# Mutations in a nanobody directed at a plant hydrolase

The target was a metal-dependent protein hydrolase from Mesangiospermae, possibly a single domain of it.

Target sequence: LWQWKLHLFELEQELKTDPLTKYVLYEDERSKGWRVQAVSVAPDRFESRKALPEKWRGMRDDELSKETGIPGCVFIHMSGFIGGNKTYEGALEMARAALKC

Starting nanobody (VHH), numbered sequentially rather than by an antibody scheme: QVQLQESGGGLVQAGGSLRVSCAASGRSAYNLSMAWFRQAPGKEREFLAAMTLQGLTKYGDSVRGRFTISRDYAKNSVDLQLDGLRPEDTAVYYCAAARRAYPGTSESDYSYWGQGTQVTVSS

This is the structural model for those sequences.
């Protein structure tokens, strides 16, 4: 659900946990592909806790797959807010690679 | 610099549906809140719906429950699904955008505007 992101911030406040979650993965209903989305620092801010790597932003498809070394990449949004892969496994690899940057 | 391109307008019978789309492009087309307005002849522009980059939404009172805004991040676009259309929904539908963290409801909240797409609802 689109609102789960708002619930994440509420839960972190209620549990007094550090905001450690950097990315969430989900299946896009339209394309059936998978998304890697950066969690924002707060529900009303653009700033991501850890935006997707600048070197990937604005790239698509085969060019992106070559750059990341990960098959099935679809795109990285220019803001670094979100990216896509055709498969769950590819999206997970993208998230893991992004964490190491 | 942001360019907005609307599509999907047309002629539809009352009770019908249309989907209008707006794609954002250009070197500054990131971190955008996007919105739809409409303007019927002789009327002021009316706010319909807005969505922030993160998916927070707001709807105008006159269209609540009939229109649905959604985003396609791969295409950097925003869609407005128009259901239950009535002849009074006939207007030019405009896409607007701004870098904002909340869904603005006023024309002055938006810096970039499309050229509009005509929606005509016949009885």
């Amino acid at each position: 659900l689109w609102q789960w992101k708002l619930h994440l911030f509420e839960l972190e406040q209620e549990l007094k946990t550090d905001p450690l979650t950097k990315y969430v993965l989900y299946e896009d209903e339209r394309s059936k592909g998978w998304r890697v989305q950066a969690v924002s620092v707060a529900p009303d801010r653009f700033e991501s806790r850890k935006a997707l790597p600048e070197k990937w932003r604005g790239m698509r498809d085969d060019e992106l797959s070559k750059e990341t070394g990960i098959p099935g990449c679809v795109f990285i949004h220019m803001s670094g807010f979100i990216g896509g892969n055709k498969t769950y496994e590819g999206a997970l690899e993208m998230a893991r690679a992004a964490l190491k940057c | 610099q942001v360019q907005l391109q609307e599509s999907g307008g047309g002629l539809v019978q009352a009770g019908g549906s249309l989907r209008v789309s707006c794609a954002a492009s250009g070197r500054s087309a990131y971190n955008l809140s996007m919105a739809w307005f409409r303007q019927a002849p002789g009327k002021e522009r009316e706010f319909l719906a807005a969505m922030t980059l993160q998916g927070l939404t707001k709807y105008g009172d006159s269209v609540r429950g009939r229109f649905t805004i959604s985003r396609d991040y791969a295409k950097n676009s925003v869609d407005l699904q128009l259901d239950g259309l009535r002849p009074e929904d006939t207007a030019v539908y405009y896409c607007a955008a701004a870098r904002r963290a909340y869904p603005g409801t006023s024309e002055s909240d938006y810096s970039y505007w499309g050229q509009g797409t005509q929606v005509t609802v016949s009885s």

All structures and binding changes are a model's predictions for each variant's interface, not measurements.

## 1. G26A/N31R/R100P

The nanobody mutations G26A/N31R/R100P were computed to be unfavorable relative to the starting design. They moved a positive charge from CDR3 to CDR1 and restricted the backbone of both loops. Neither design could be placed reliably on the target, so contacts offered no explanation.

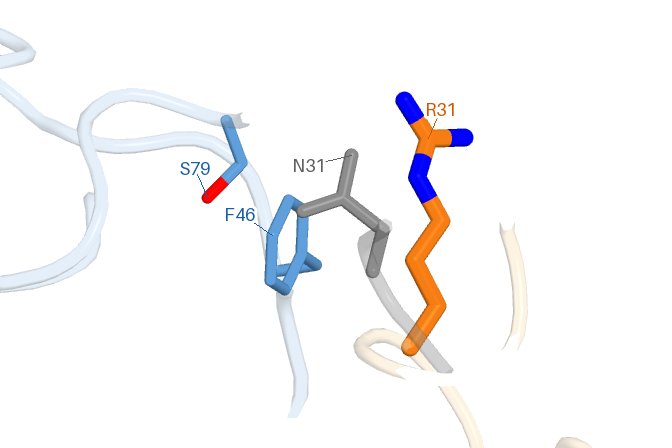
Binder N31R near target F46 and S79, with the old side chain gray, the new one orange and target residues blue. Each close-up shows one of several predicted models, with close polar atoms joined by dashes; the description keeps to bonds found in a majority of the models.

## 2. Y30F/L53G/R100K

With Y30F/L53G/R100K, again made in the starting design, the modelled interface deteriorated. CDR1 lost a hydroxyl, CDR2 lost a hydrophobic side chain, and CDR3 kept its charge. Removing the leucine was the largest chemical change, but the binding mode was too uncertain to assign it the blame.

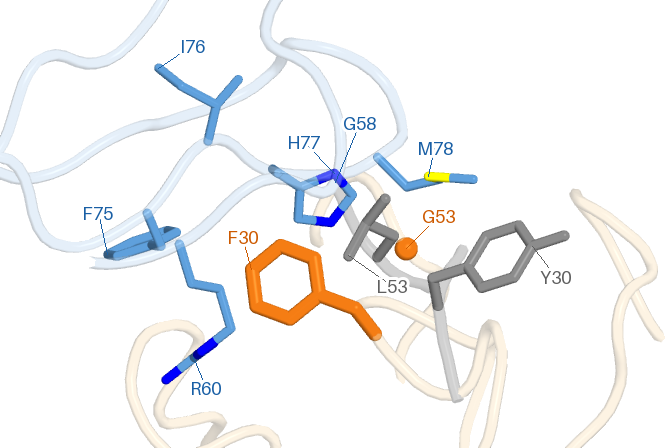
Binder Y30F/L53G with target R60, F75, H77 and M78, the old binder superimposed on the new pose.

## 3. R27Y/R99K/R100E

The predicted effect of R27Y/R99K/R100E was negative. Replacing these arginines in CDR1 and CDR3 made the binder considerably less positive. No dependable pose emerged to show whether charge was the cause.

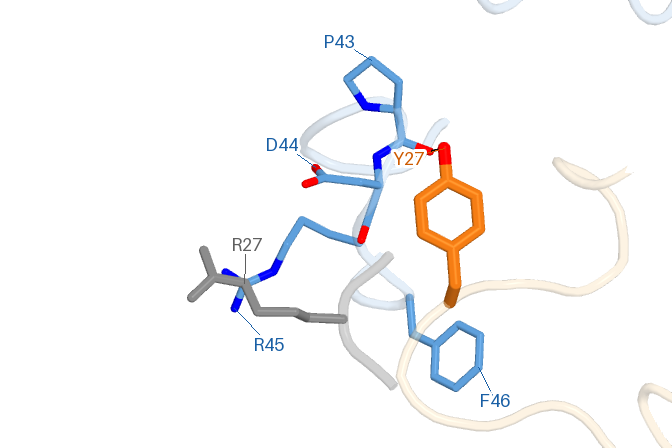
Binder R27Y with target P43, D44, R45 and F46, the old binder superimposed on the new pose.

## 4. A29S/Q54P/A101G

A29S/Q54P/A101G was predicted to be harmful. Serine added polarity to CDR1, proline removed hydrogen-bond donors from CDR2, and glycine allowed CDR3 more freedom. Any of these might have altered loop shape, but the complex remained poorly defined.

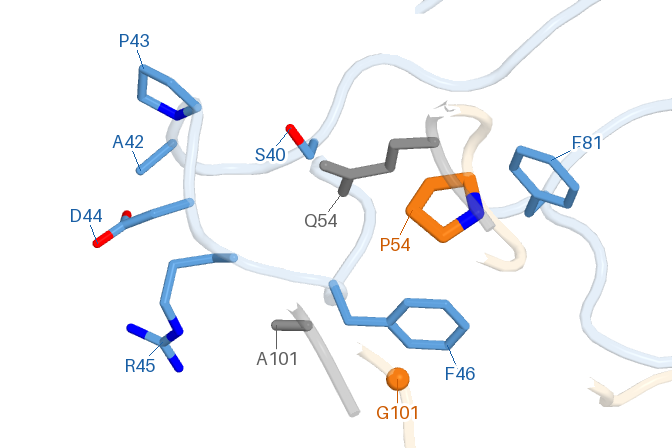
Binder Q54P/A101G with target S40, D44, R45, F46 and F81.

## 5. Y30L/L56T

The double mutant Y30L/L56T was computed to be unfavorable. It gave up an aromatic ring in CDR1 and put a smaller, more polar residue in CDR2. With its position on the target unresolved, the loss could not be traced to a contact.

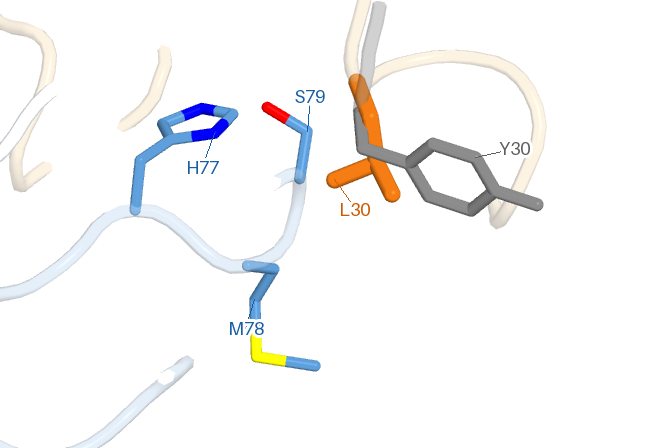
Binder Y30L with target H77, M78 and S79.

## 6. N31S/L53I/A101T

The modelled interface deteriorated with N31S/L53I/A101T. Binder residue 31 became shorter, while 53 and 101 acquired branching next to the backbone, which limits conformational freedom. Again there were no trustworthy contacts to interpret.

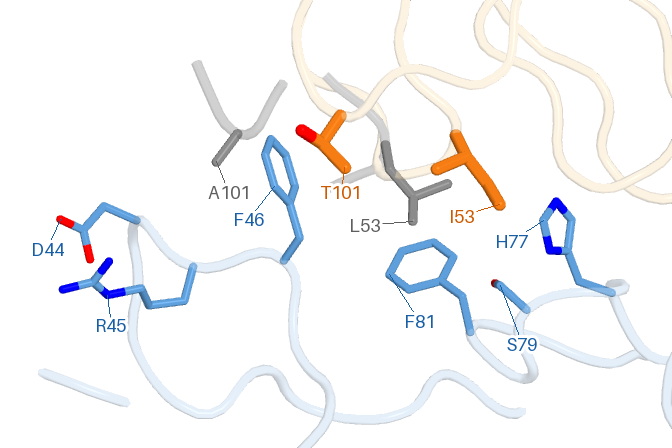
Binder L53I/A101T with target D44, R45, F46 and F81.

## 7. N31Y/L56W/R100I

N31Y/L56W/R100I was predicted to be neutral, and the starting design remained the running best. Each CDR received a larger or more hydrophobic side chain, yet the nanobody still had no well-defined orientation. Extra nonpolar surface at these positions apparently did not suffice to anchor it.

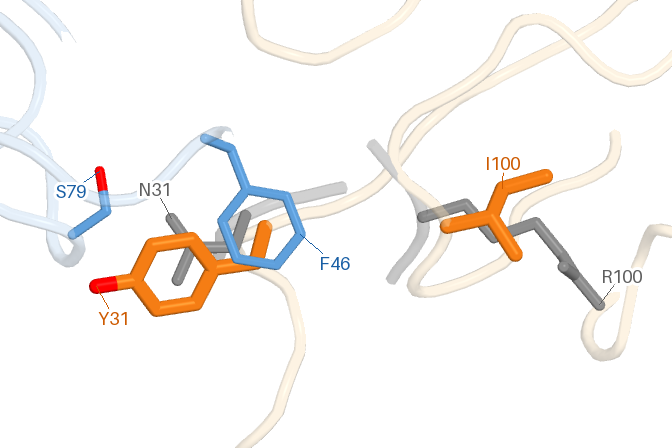
Binder N31Y/R100I with target F46 and S79.

## 8. Q54R/Y102R/D109E

With Q54R/Y102R/D109E the modelled interface improved, and this mutant became the running best. A credible pose appeared. Binder R54, in CDR2, lay against target S40, F46 and F81, and hydrogen-bonded to S48 and to the backbone of A38 and F46, despite the nearby positive charge of target K5.

Arginine plausibly suited this site because its aliphatic stem can rest against aromatic rings while its tip donates hydrogen bonds. Binder R102 and E109, in CDR3, made no persistent target contact, but since the mutations arrived together, the gain could not be assigned to R54 alone.

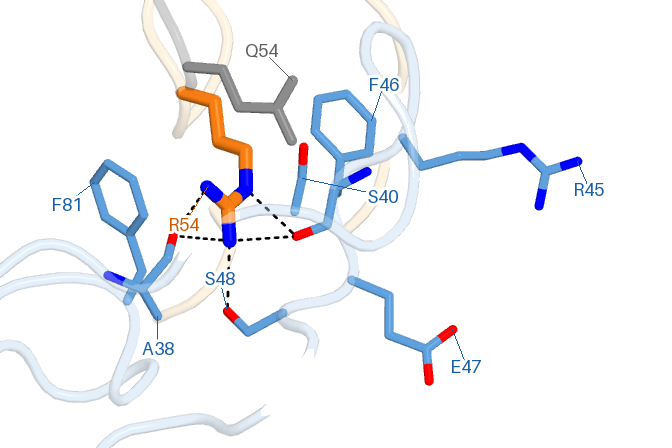
Binder Q54R with target A38, S40, F46, S48 and F81.

## 9. A29I/Y30R/L53I

Made in the new running best, A29I/Y30R/L53I was predicted to be very harmful. Previously, binder Y30 had rested against target M78 and S79, binder A29 had grazed M78, and binder L53 had leaned on target F81. The mutant lost that defined pose. Added bulk and charge beside the methionine, or altered branching against the phenylalanine, could have been responsible.

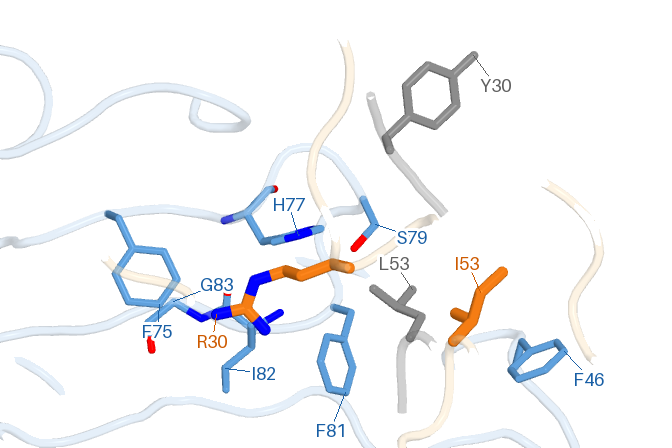
Binder Y30R/L53I with target F46, H77, S79 and F81, the mutant superimposed on the earlier design's pose.

## 10. R54Q/L56I

R54Q/L56I was predicted to be harmless but brought no gain, and it was not carried forward. The restored binder Q54 kept contact with target F81 and hydrogen-bonded to the backbone of target R45, in place of the arginine's wider network. Binder I56 brushed target P43, where leucine had had no regular partner.

Arginine at 54 therefore seemed dispensable in this setting. Glutamine may have compensated for its sparser contacts by avoiding repulsion from target K5.

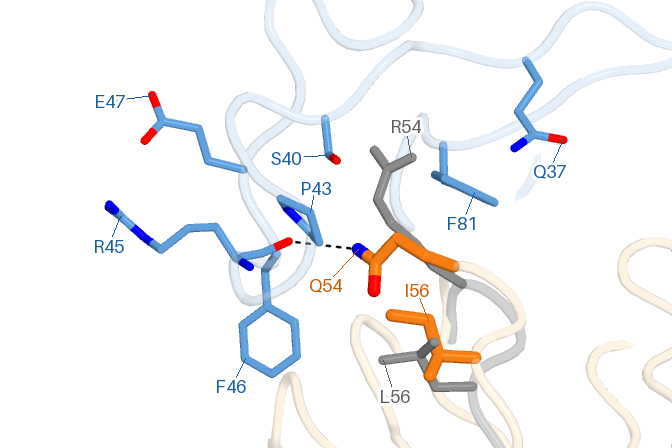
Binder R54Q/L56I with target P43, R45, F46 and F81.

## 11. N31Y/R54A

For N31Y/R54A, the predicted effect was negative. Alanine at binder 54 could supply neither the arginine's hydrogen bonds nor its reach toward target F81, and tyrosine added bulk where binder N31 had only skimmed target S79. The pose became uncertain. Loss of a long polar side chain at 54 was a reasonable explanation, although N31Y may have contributed.

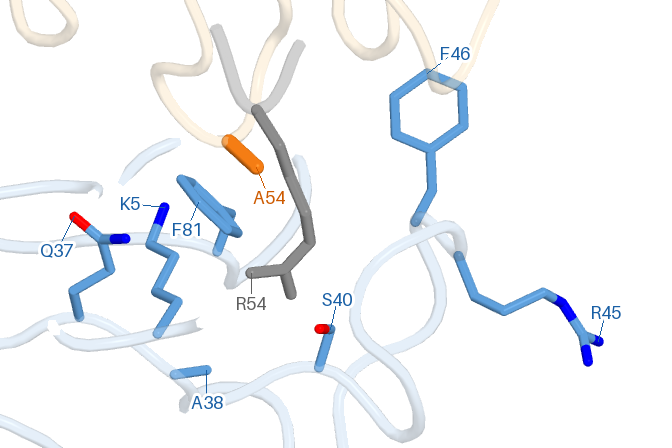
Binder R54A with target K5, A38, S40, F46 and F81.

## 12. A29G/L56G/A101Y

A29G/L56G/A101Y was computed to be strongly favorable and became the running best. In CDR3, A101 had scarcely reached target F46, whereas Y101 lay along target D44, R45 and F46. Binder L53 also gained contact with F46, and binder R54 added a hydrogen bond to the R45 backbone.

The broad tyrosine ring probably helped CDR3 and CDR2 close around the target phenylalanine. Binder G29 lost a marginal contact with target M78 and binder G56 gained one with target W2, so any help from the glycines more likely came through loop shape.

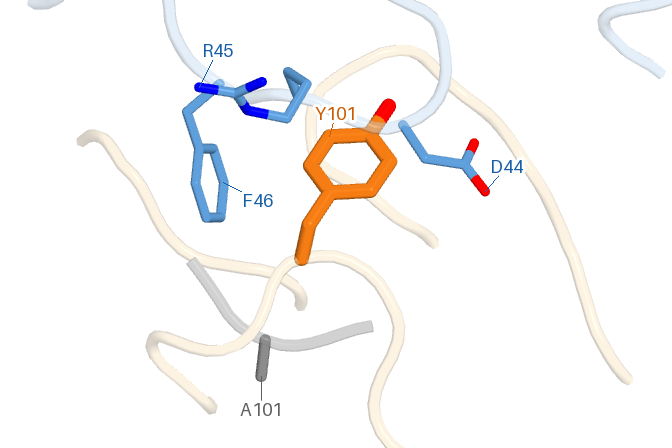
Binder A101Y with target D44, R45 and F46, the old binder superimposed on the new pose.

## 13. Y101S/S106P

The modelled interface deteriorated sharply with Y101S/S106P. Of the tyrosine's contacts with target D44, R45 and F46, serine retained only a glancing one with F46. Binder R102 lost the salt bridge it had by then formed with D44, and binder R54 lost its bond to the R45 backbone.

New contacts, from binder R54 to target F46 and through salt bridges from binder D72 and D79 to target R30, did not compensate. Binder residue 106 had no stable contact in either design, which pointed to the missing ring, though proline might also have distorted CDR3.

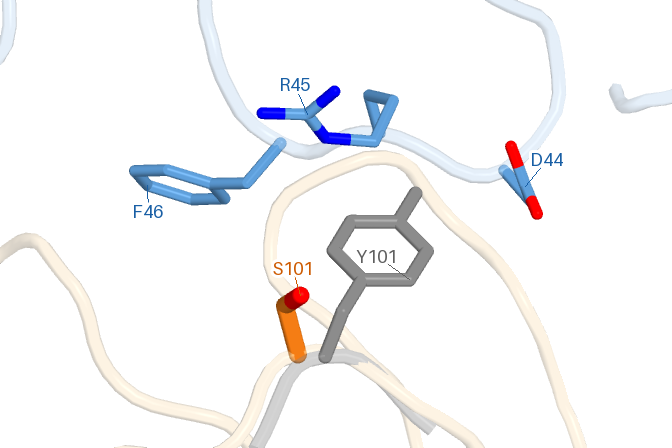
Binder Y101S with target D44, R45 and F46.

## 14. S33Y/G56N/Y101I

S33Y/G56N/Y101I had a large negative predicted effect. Binder S33 and G56, which had lightly touched target F46 and W2 respectively, both grew, and a branched aliphatic group replaced the flat ring at binder 101. No reliable pose survived. Crowding near F46 and loss of the tyrosine's contacts were both plausible causes.

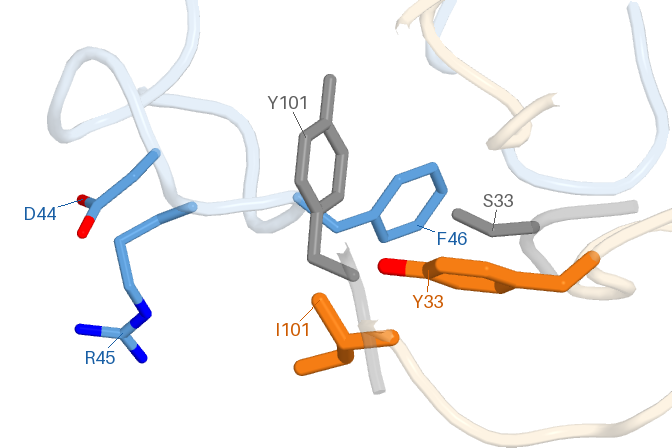
Binder S33Y/Y101I with target D44, R45 and F46.

## 15. L32A/G55D/R102S

L32A/G55D/R102S was computed to be highly unfavorable. It removed the binder arginine that paired with target D44, shortened a leucine at the edge of target F46, and put a carboxylate where glycine had approached target W2. The binding mode became indeterminate. The lost salt bridge may have mattered, but its share could not be separated from the rest.

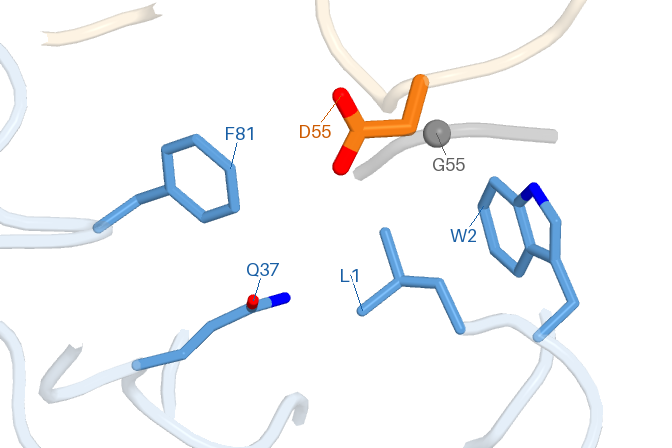
Binder G55D with target L1, W2, Q37 and F81.

## 16. R54H/T57S

The CDR2 pair R54H/T57S was predicted to be harmful. Binder H54 still met target F81, but lacked the arginine's contact with target S40 and its hydrogen bonds to S48 and the backbone of A38, R45 and F46. Binder residue 57 had no consistent partner before or after. Together with the glutamine and alanine mutants, this suggested that position 54 needed a flexible donor able to reach the target backbone.

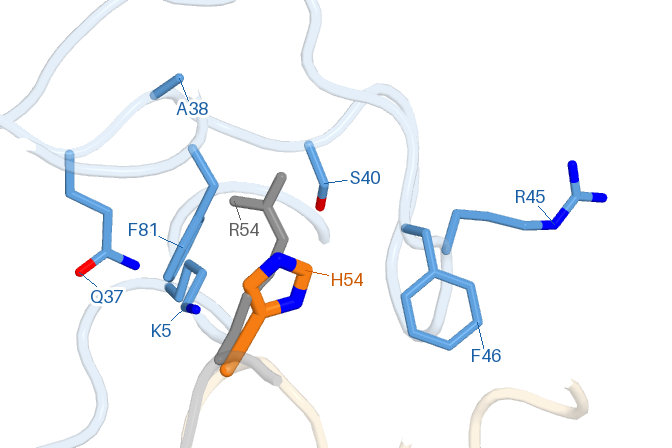
Binder R54H with target A38, S40, R45, F46 and F81.

## 17. Y30G/S111D

Y30G/S111D was predicted to be helpful and became the running best. Binder Y30 had lain against target M78 and S79, whereas G30 only grazed these and H77. Binder framework residue N76 now settled against M78, although hydrogen bonds from binder R54 to the target A38 backbone and from the binder A74 backbone to target R60 were lost.

Removing the ring may have let the framework approach M78. Binder residue 111 made no lasting contact in either form, but an indirect effect of its new charge was not excluded.

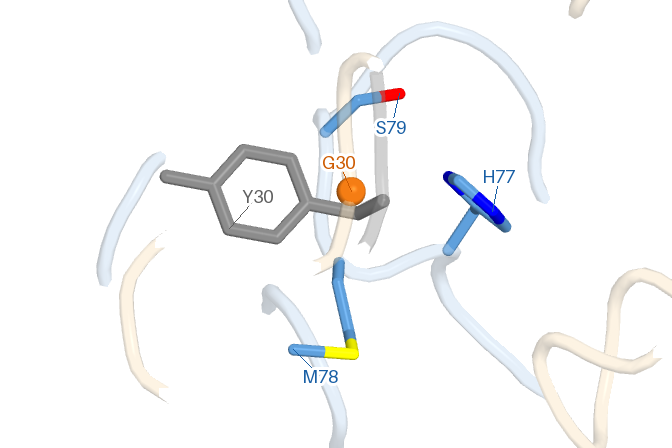
Binder Y30G with target H77, M78 and S79.

## 18. L32I/L53A/Y101H

With L32I/L53A/Y101H, the modelled interface deteriorated greatly. All the mutated binder residues had bordered target F46: L32 marginally, L53 while also contacting F81, and Y101 while also covering D44 and R45. The mutant could no longer be placed with confidence. Alanine and the smaller, more polar histidine ring probably offered too little surface to this aromatic patch.

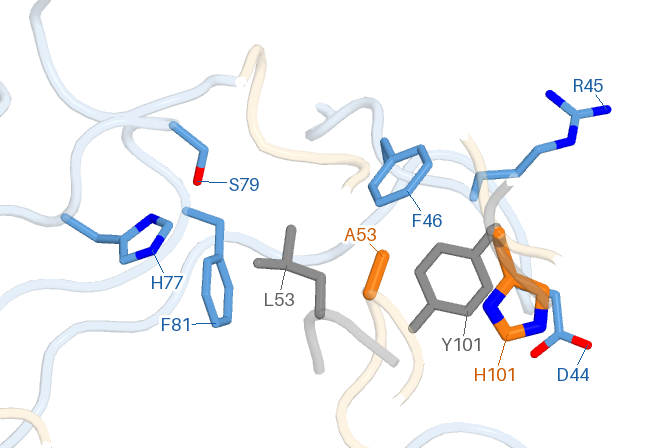
Binder L53A/Y101H with target D44, R45, F46 and F81, the mutant superimposed on the earlier design's pose.

## 19. L32I/Y101M

The predicted effect of L32I/Y101M was strongly negative. Binder M101 kept contact with target F46 but not with D44 or R45, and binder I32 lost the leucine's faint contact with F46. As in the Y101S mutant, binder R102 lost its salt bridge to D44 and binder R54 its bond to the R45 backbone. Recovery of the hydrogen bonds to target A38 and R60 did not offset this. The recurring pattern suggested that Y101 supported neighboring polar contacts, although it was never mutated alone.

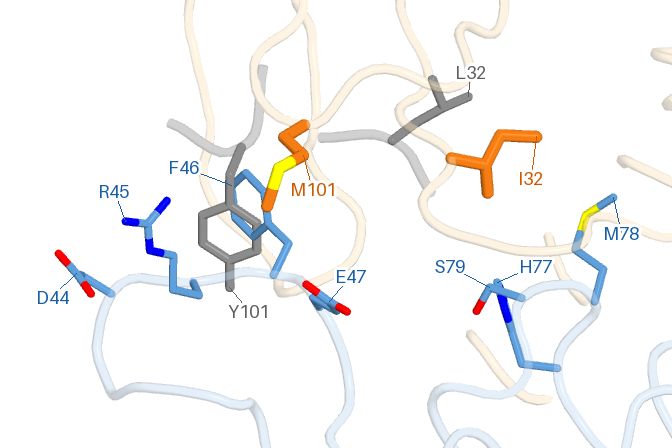
Binder L32I/Y101M with target D44, R45, F46 and S79.

## The resulting design

The best design overall was mutant 17, computed to be far more favorable than the start and with a confidently predicted interface. It carried Q54R/Y102R/D109E, A29G/L56G/A101Y and Y30G/S111D.

Final sequence: QVQLQESGGGLVQAGGSLRVSCAASGRSGGNLSMAWFRQAPGKEREFLAAMTLRGGTKYGDSVRGRFTISRDYAKNSVDLQLDGLRPEDTAVYYCAAARRYRPGTSESEYDYWGQGTQVTVSS

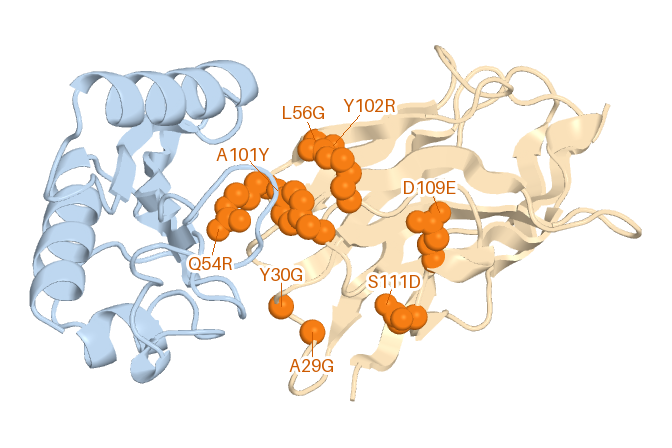
The final complex, with the target pale blue, the binder pale orange and side chains that differ from the start as orange spheres.

## What the target wants from a binder

The predictions favored a binder that surrounded target F46 and F81. Binder L53 supplied a hydrophobic side chain touching both rings, and binder N31 also met F46. At binder 101 they favored tyrosine, broad enough to span target D44, R45 and F46, beside a positive R102 that paired with D44. At binder 54 they favored a long hydrogen-bond donor: arginine contacted target S40 and F81 and bonded to S48 and the backbone of R45 and F46, while glutamine was tolerated in an earlier background.

The unmutated framework carried the other side of the interface. Its aromatic Y73 lay against target F75, H77, F81 and I82, its small A74 met F75, and its N76 hydrogen-bonded to H77 and contacted M78. The favored design had glycine at binder 29, 30 and 56, perhaps leaving room for the surfaces to meet.

The predictions disfavored mutants that replaced binder Y101 with serine, isoleucine, histidine or methionine, shortened or rebranched L53, put alanine, proline or histidine at 54, or removed the charge at 102. Because every mutant combined several mutations, these preferences for individual positions remained inferences.